The site on this bacterial family 2 glycosyl transferase poses a problem of mixed chemistry. Aromatic and aliphatic side chains, which favor burial, lie beside acids, bases and amides, which need polar partners once water is displaced. A binder has to accommodate both across helix, strand and loop.

Target sequence: MPHISIGVPFHNVEEYLPQCLESIIDQTFTDFEVIMVDDGSTDGSFEICQKYVAKDSRFKLFYQENGGVAKARNNCLRHMTGDFITWIDSDD

Starting nanobody: QVQLQESGGGLVQPGGSLRLSCAASGDFDSIHAVGWYRQAPGHQRELVAVKRRGRSPYYTESVKGRFTISRDNARKMVYLQMNSLKPEDTAVYYCNAFLPLTEYSSDRGNYYWGQGTQVTVSS

Numbering runs sequentially along each chain, not by an antibody scheme. All structures and outcomes here are computed, and none is an experimental measurement.

The target presents a helix carrying F46, E47, Q50 and K51, a strand running through L61, F62 and Y63, a loop around S41 to D43, and another helix with N75, R78 and H79. The starting nanobody lays CDR2 and framework residues along the first helix, CDR1 against F46 and Y63, and CDR3 along the strand. Every swap is in the binder, and each step is compared with the parent sequence, the best design up to that point.

## Step 1: CDR1 and CDR3

H32V+E103W+Y111L is expected to reduce affinity sharply. In CDR1, valine keeps histidine's contact with target Y63 but loses F46. In CDR3, leucine cannot make tyrosine's hydrogen bond to target Q50 and only grazes Q50 and V53, while W103 stays as marginal to target R78 as the glutamate was. Binder R55 also loses its salt bridge to target E47. These losses probably add up, and the parent is kept.

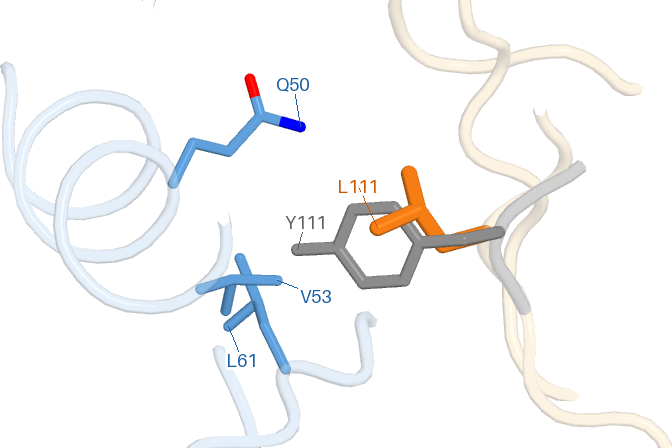
Y111L beside target Q50, V53 and L61, with the old side chain gray, the new one orange and target residues blue. The close-ups each come from a single predicted structure, whose polar contacts are dashed; the discussion ignores those that don't recur across predictions.

## Step 2: Position 101

For L101Q, the predicted effect is negative. The CDR3 leucine rests against target F62, Y63 and N75 and makes a backbone-to-backbone hydrogen bond with Y63. Glutamine retains only F62, and binder P100 loses its contact with Y63 and Y111 its bond to Q50. A polar amide seems a poor fit for this partly aromatic surface, and leucine stays.

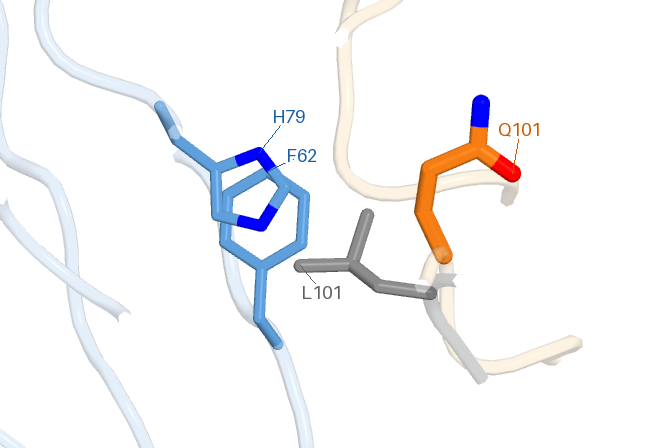
L101Q near target F62 and H79, with the old binder laid onto the new pose.

## Step 3: Position 98

F98M leaves predicted affinity about unchanged. Methionine in CDR3 touches target F46, L61, F62 and Y63, just as phenylalanine does, and binder R52 adds contact with target E47. A flexible nonpolar chain apparently serves this patch as well as a ring. The swap is not adopted here.

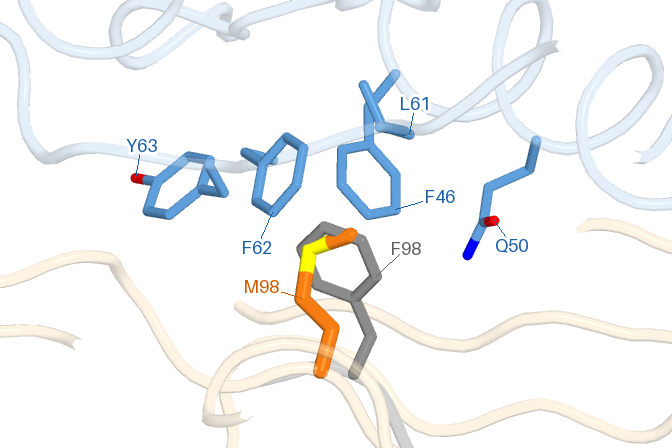
F98M among target F46, Q50, L61, F62 and Y63.

## Step 4: Along CDR3

P100V+E103Q+R108L is expected to reduce affinity. Valine preserves proline's contact with target Y63, Q103 remains at the edge of R78, and L108 settles against H79, which arginine only brushed. Elsewhere, binder R52 gains contact with target E47, but L47 loses K51 and Y111 fits less closely against Q50. Removing proline may loosen the loop, though no swap is isolated. The parent stands.

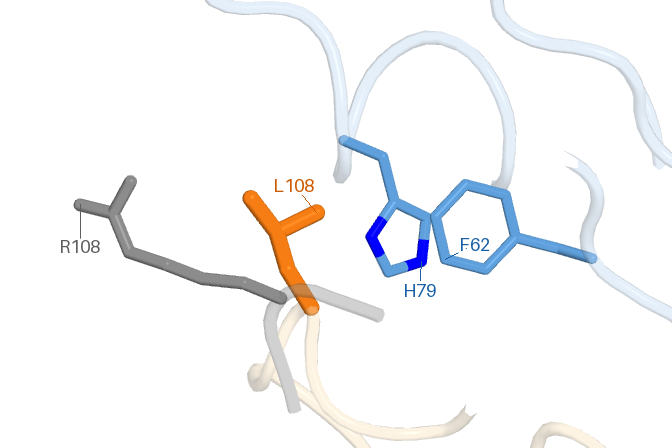
R108L with target F62 and H79.

## Step 5: Position 106

With S106T, predicted affinity holds level. This CDR3 serine has no lasting contact with the target, and threonine only skims R78 and H79. The extra methyl group appears to bury too little to matter, so serine remains.

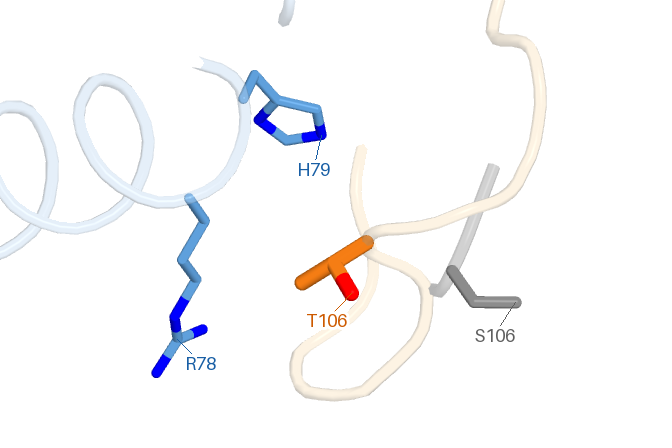
S106T near target R78 and H79.

## Step 6: Across the CDRs

H32Y+R55L+F98M is expected to enhance affinity. Tyrosine offers a larger ring to target F46 and Y63, the partners histidine had. In CDR2, leucine gives up arginine's salt bridge to target E47, its hydrogen bond to the T42 backbone and its contact with D43, and leans against T42 instead. M98 keeps the phenylalanine's contacts, and binder V50 gains contact with target Q50.

Since F98M alone is neutral, the gain probably comes from position 32, position 55 or the combination. All three swaps enter the parent sequence.

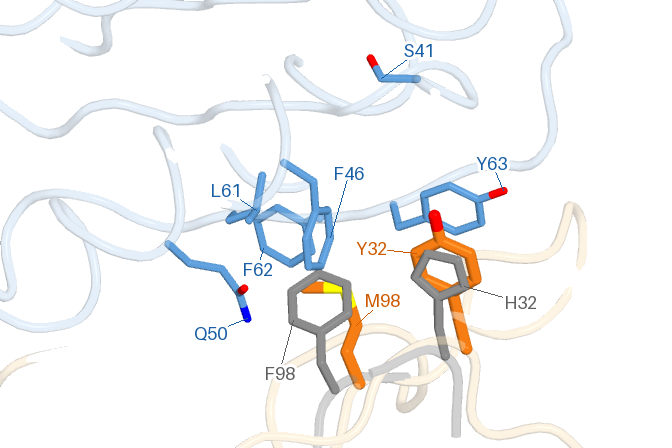
F98M and H32Y with target S41, F46, Q50, L61, F62 and Y63.

## Step 7: Positions 100, 101 and 111

The predicted effect of P100V+L101F+Y111D is strongly negative. V100 still touches target Y63. F101 holds the backbone bond to Y63 and the contacts with N75 and H79 that leucine makes in this parent, but loses F62. D111 loses the hydrogen bond to target Q50 and leaves a charge at the fringe of nonpolar V53 and L61, while binder V50 slips from Q50. Poorer coverage of the strand is a plausible cause, and nothing is carried forward.

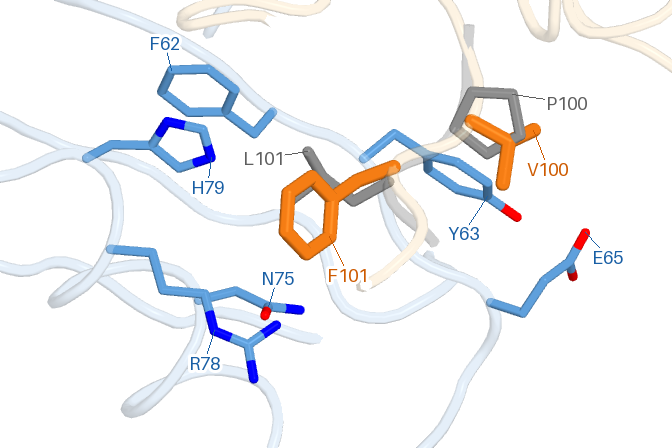
L101F and P100V with target F62, Y63, E65, N75, R78 and H79.

## Step 8: Positions 32, 55 and 101

Y32V+L55I+L101F is expected to reduce affinity by a large margin. Valine at 32 again misses target F46, isoleucine hardly reaches T42, and F101 again loses F62. All the new side chains are hydrophobic, which suggests that shape and reach matter as well as nonpolar character. The parent is retained.

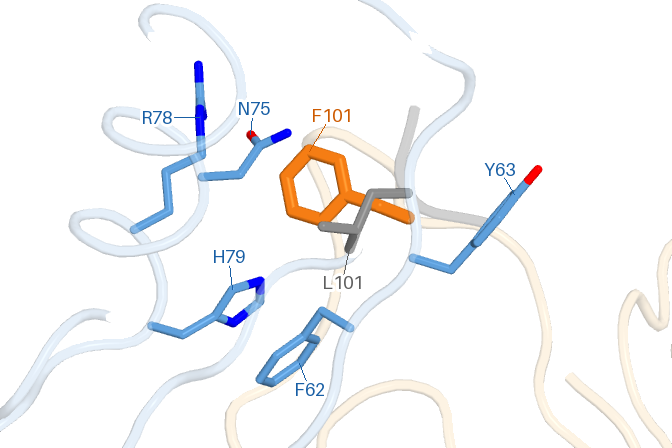
L101F beside target F62, Y63, N75, R78 and H79.

## Step 9: Positions 32, 52 and 101

Y32N+R52Y+L101G has a strongly negative predicted effect, and the complex can no longer be modelled reliably. In the parent, R52 of CDR2 hydrogen-bonds to the backbone of target S41 and D43, lies against F46 and forms a salt bridge with E47. Tyrosine cannot reproduce that charged network, and the other swaps remove the ring at 32 and the side chain at 101. Any of these could contribute, and all are dropped.

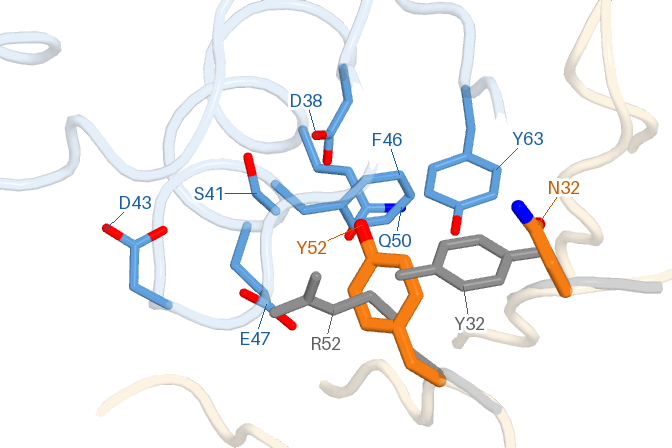
R52Y and Y32N laid onto the earlier design's pose, with target D38, S41, D43, F46, E47, Q50 and Y63.

## Step 10: Position 106

S106T, now in the newer parent, makes no appreciable difference to predicted affinity. Serine grazes target R78, threonine grazes R78 and H79, and binder Y111 loses contact with target V53. The position still looks peripheral, and the parent is unchanged.

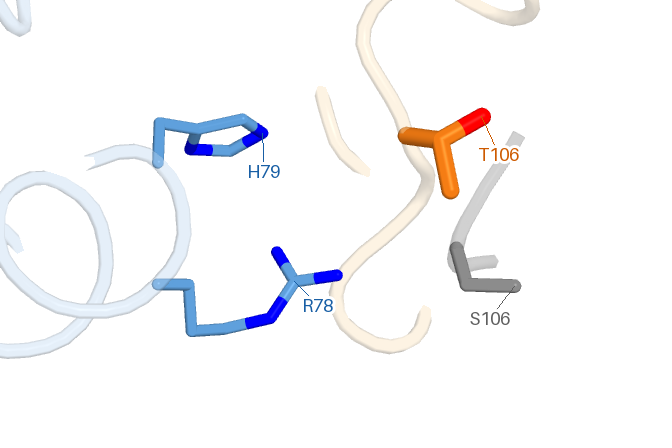
S106T alongside target R78 and H79.

## Step 11: Positions 32, 102 and 111

For Y32F+T102D+Y111F, the predicted effect is negative. F32 keeps target F46 and Y63, and the backbone of D102 gains a hydrogen bond to R78, which threonine only brushed. F111 lies against target Q50, V53 and L61 but lacks the hydroxyl that bonded to Q50. That lost bond may outweigh the new one, though the swaps cannot be separated. None is kept.

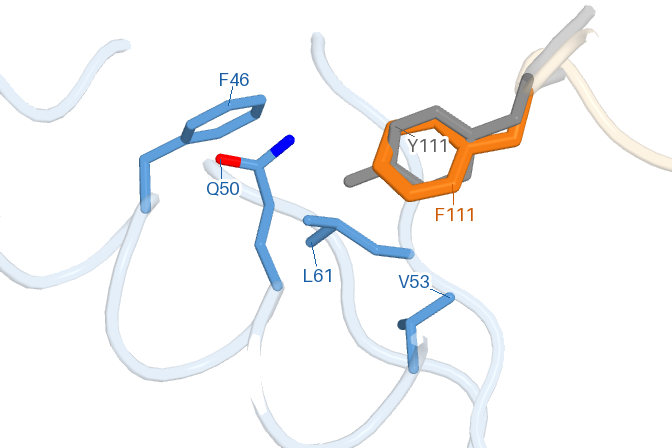
Y111F with target F46, Q50, V53 and L61.

## Step 12: Positions 33, 52 and 102

A33G+R52K+T102S is expected to reduce affinity greatly, and no dependable binding geometry emerges. Glycine removes the CDR1 methyl group that touches target F46, while T102 had little contact to lose. Lysine preserves the charge at 52 but lacks the flat guanidinium group that can donate hydrogen bonds in several directions. Charge alone may be insufficient, although A33G could share the blame. The parent stays.

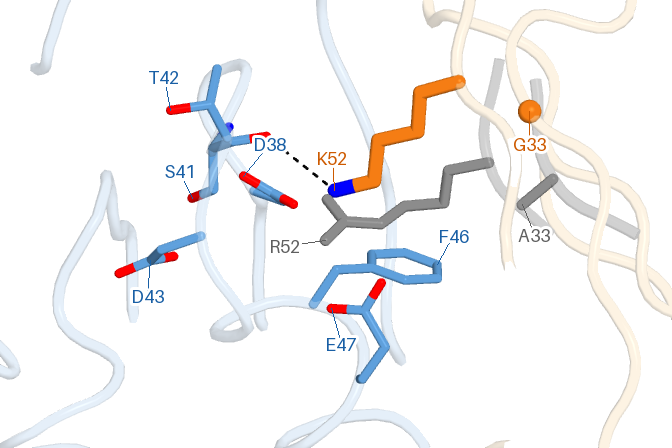
R52K and A33G with target D38, S41, T42, D43, F46 and E47.

## Step 13: Positions 32, 98 and 111

The predicted effect of Y32H+M98F+Y111F is large and negative. The restored H32 and F98 touch the same target residues as the side chains they replace. F111 keeps V53 but loses L61 and the bond to Q50, and binder V50 also loses target Q50. Weaker engagement of Q50 and a smaller ring at 32 may contribute, but the contacts do not fully explain the size of the drop. The swaps are discarded.

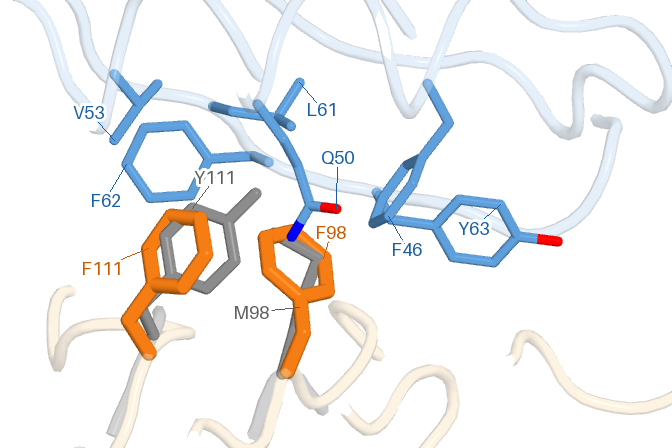
M98F and Y111F among target F46, Q50, V53, L61, F62 and Y63.

## Step 14: Positions 32, 101 and 111

Y32H+L101R+Y111L is expected to reduce affinity steeply. H32 here loses target F46, and L111 retains only a faint touch on V53. R101 keeps the backbone bond to Y63 and hydrogen-bonds to H79, but abandons F62 and brings positive charge close to target R78. Binder V50 shifts from target Q50 to F46. Charge repulsion probably compounds the lost nonpolar contact, and the parent is kept.

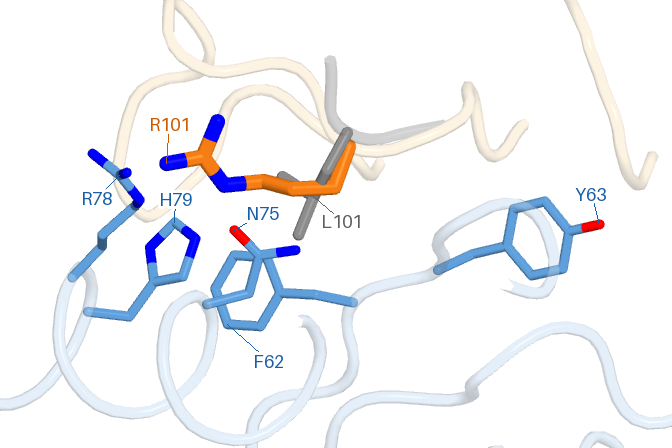
R101 from the L101R swap, with target F62, Y63, N75, R78 and H79.

## Step 15: CDR2 and CDR3

For V50N+S56P+T102D, the predicted effect is positive. Binder V50 simply rests against target E47 and Q50, whereas asparagine keeps those contacts and hydrogen-bonds to both. Framework L47 gains contact with target Q50, while binder Y111 loses its bond to it. Neither P56 nor D102 makes lasting contact.

Matching an amide to these polar helix residues is the most visible explanation, although proline could help by stiffening CDR2. All three swaps join the parent sequence.

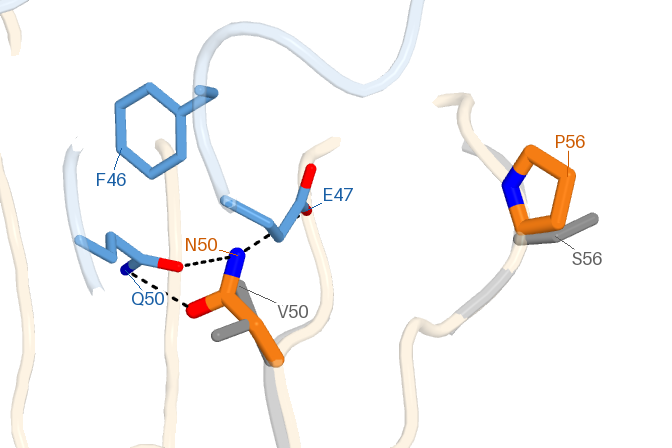
V50N and S56P with target F46, E47 and Q50.

## Step 16: Position 111

Y111G is expected to enhance affinity. In this parent, the tyrosine only skims target Q50, V53 and L61. Glycine makes no lasting contact itself, but binder N110 now lies against target V53 and hydrogen-bonds to the F59 backbone, and D107 meets F62. Removing the ring seems to let CDR3 settle along the strand.

The earlier replacements at 111 all retained a side chain, came with other swaps and were made while tyrosine still bonded to Q50. The benefit may therefore depend on glycine's flexibility, on binder N50 having taken over that bond, or on both. G111 is carried forward.

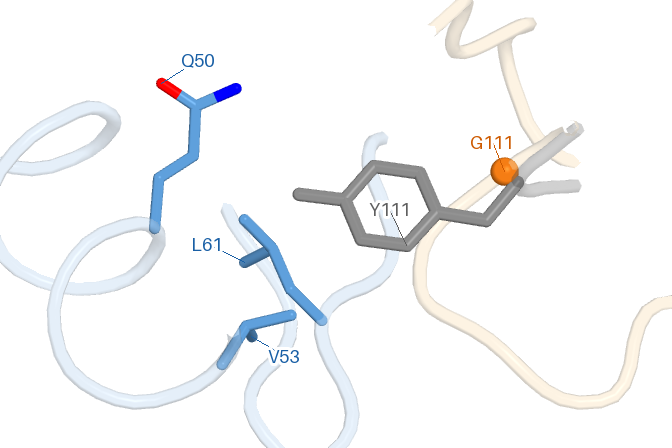
Y111G near target Q50, V53 and L61.

## Step 17: Position 108

R108D is essentially neutral for predicted affinity. The CDR3 arginine brushes target K60 and F62, and aspartate brushes only K60. Reversing the charge beside a lysine might seem attractive, but this position is probably too exposed to benefit. Arginine remains.

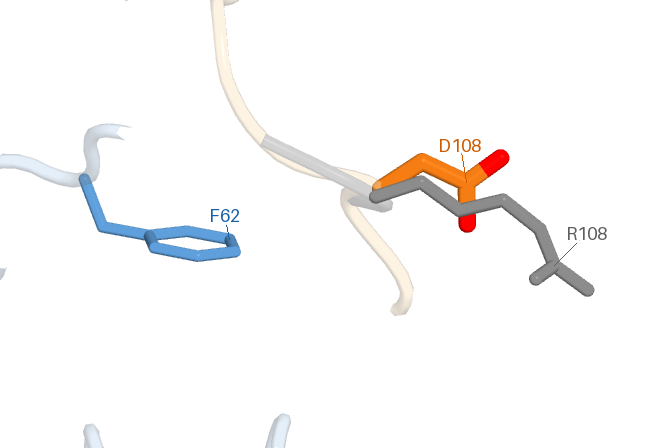
R108D near target F62.

## Step 18: Positions 52, 102 and 105

With R52Y+D102S+S105Y, the predicted effect is strongly negative, and the binder cannot be placed with confidence. In the parent, D102 and S105 have little or no target contact, whereas R52 ties the target's S41 to D43 loop to F46 and E47. Losing arginine is the likeliest cause, though added bulk at 105 cannot be excluded. The parent stands.

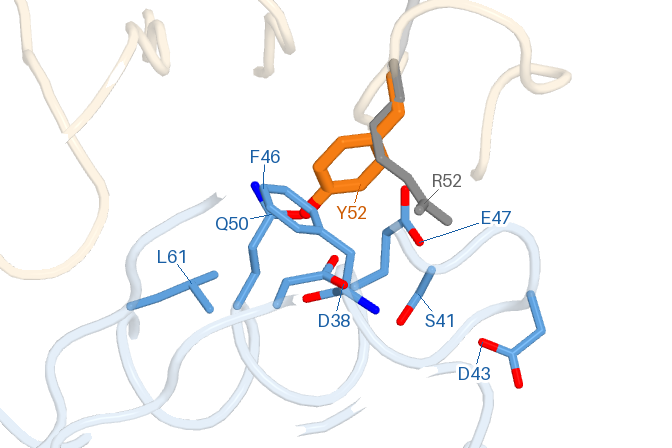
R52Y laid onto the earlier design's pose, with target D38, S41, D43, F46, E47, Q50 and L61.

## Step 19: Positions 52, 58 and 104

R52T+Y58N+Y104Q is expected to reduce affinity. A modelled complex survives this replacement of arginine: T52 hydrogen-bonds to target E47, but loses the salt bridge, F46 and the loop backbone. In CDR2, N58 gives up tyrosine's contact and hydrogen bond with target K51 and only grazes E47. Position 104 makes no lasting contact either way.

Binder Y32 gains a bond to the target S41 backbone and P100 reaches E65, but framework Y37 and L47 lose interactions with the helix. Those gains apparently fall short, and the parent is retained.

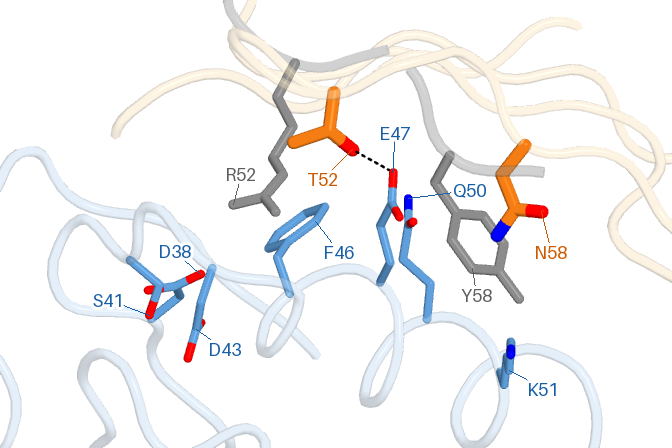
R52T and Y58N with target D38, S41, D43, F46, E47, Q50 and K51.

## The resulting design

The best design is the one from step 16, carrying H32Y+V50N+R55L+S56P+F98M+T102D+Y111G. Its interface is modelled with confidence, and its predicted affinity is far better than that of the starting nanobody.

Final sequence: QVQLQESGGGLVQPGGSLRLSCAASGDFDSIYAVGWYRQAPGHQRELVANKRRGLPPYYTESVKGRFTISRDNARKMVYLQMNSLKPEDTAVYYCNAMLPLDEYSSDRGNGYWGQGTQVTVSS

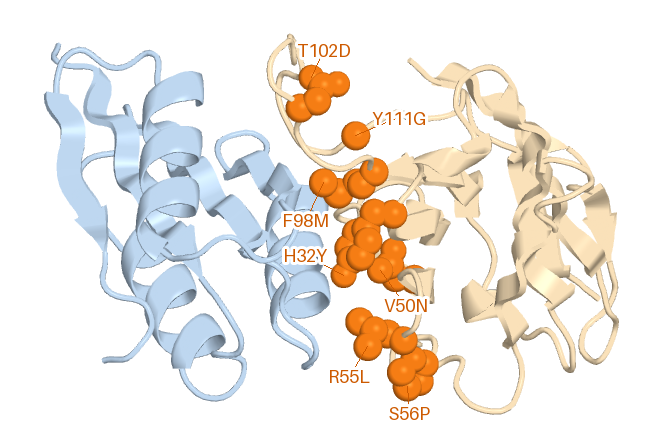
The whole final complex, with the target pale blue, the binder pale orange and side chains that differ from the start as orange spheres.

## What the predictions favor

On the target's F46, L61, F62 and Y63 patch, the predictions favor well-fitted, largely nonpolar side chains: tyrosine at binder position 32, methionine or phenylalanine at 98, and leucine at 101, supported by A33 and P100. Leucine covers F62 while its backbone pairs with Y63, and every design replacing it fares worse, although only glutamine is tested alone.

Along the E47 and Q50 helix, they favor polar partners. Binder R52 links E47 to the neighboring loop backbone, N50 bonds to E47 and Q50, Y37 bonds to Q50, and Y58 reaches K51. Leucine is accommodated at binder position 55, so not every salt bridge needs preserving. With N50 present, glycine is favored at 111, apparently letting N110 bond to the target strand.

The predictions argue against replacing R52, shrinking position 32, or putting a polar, charged or aromatic side chain at 101, though most of that evidence comes from combined swaps. The single swaps at peripheral positions 106 and 108 offer no predicted gain.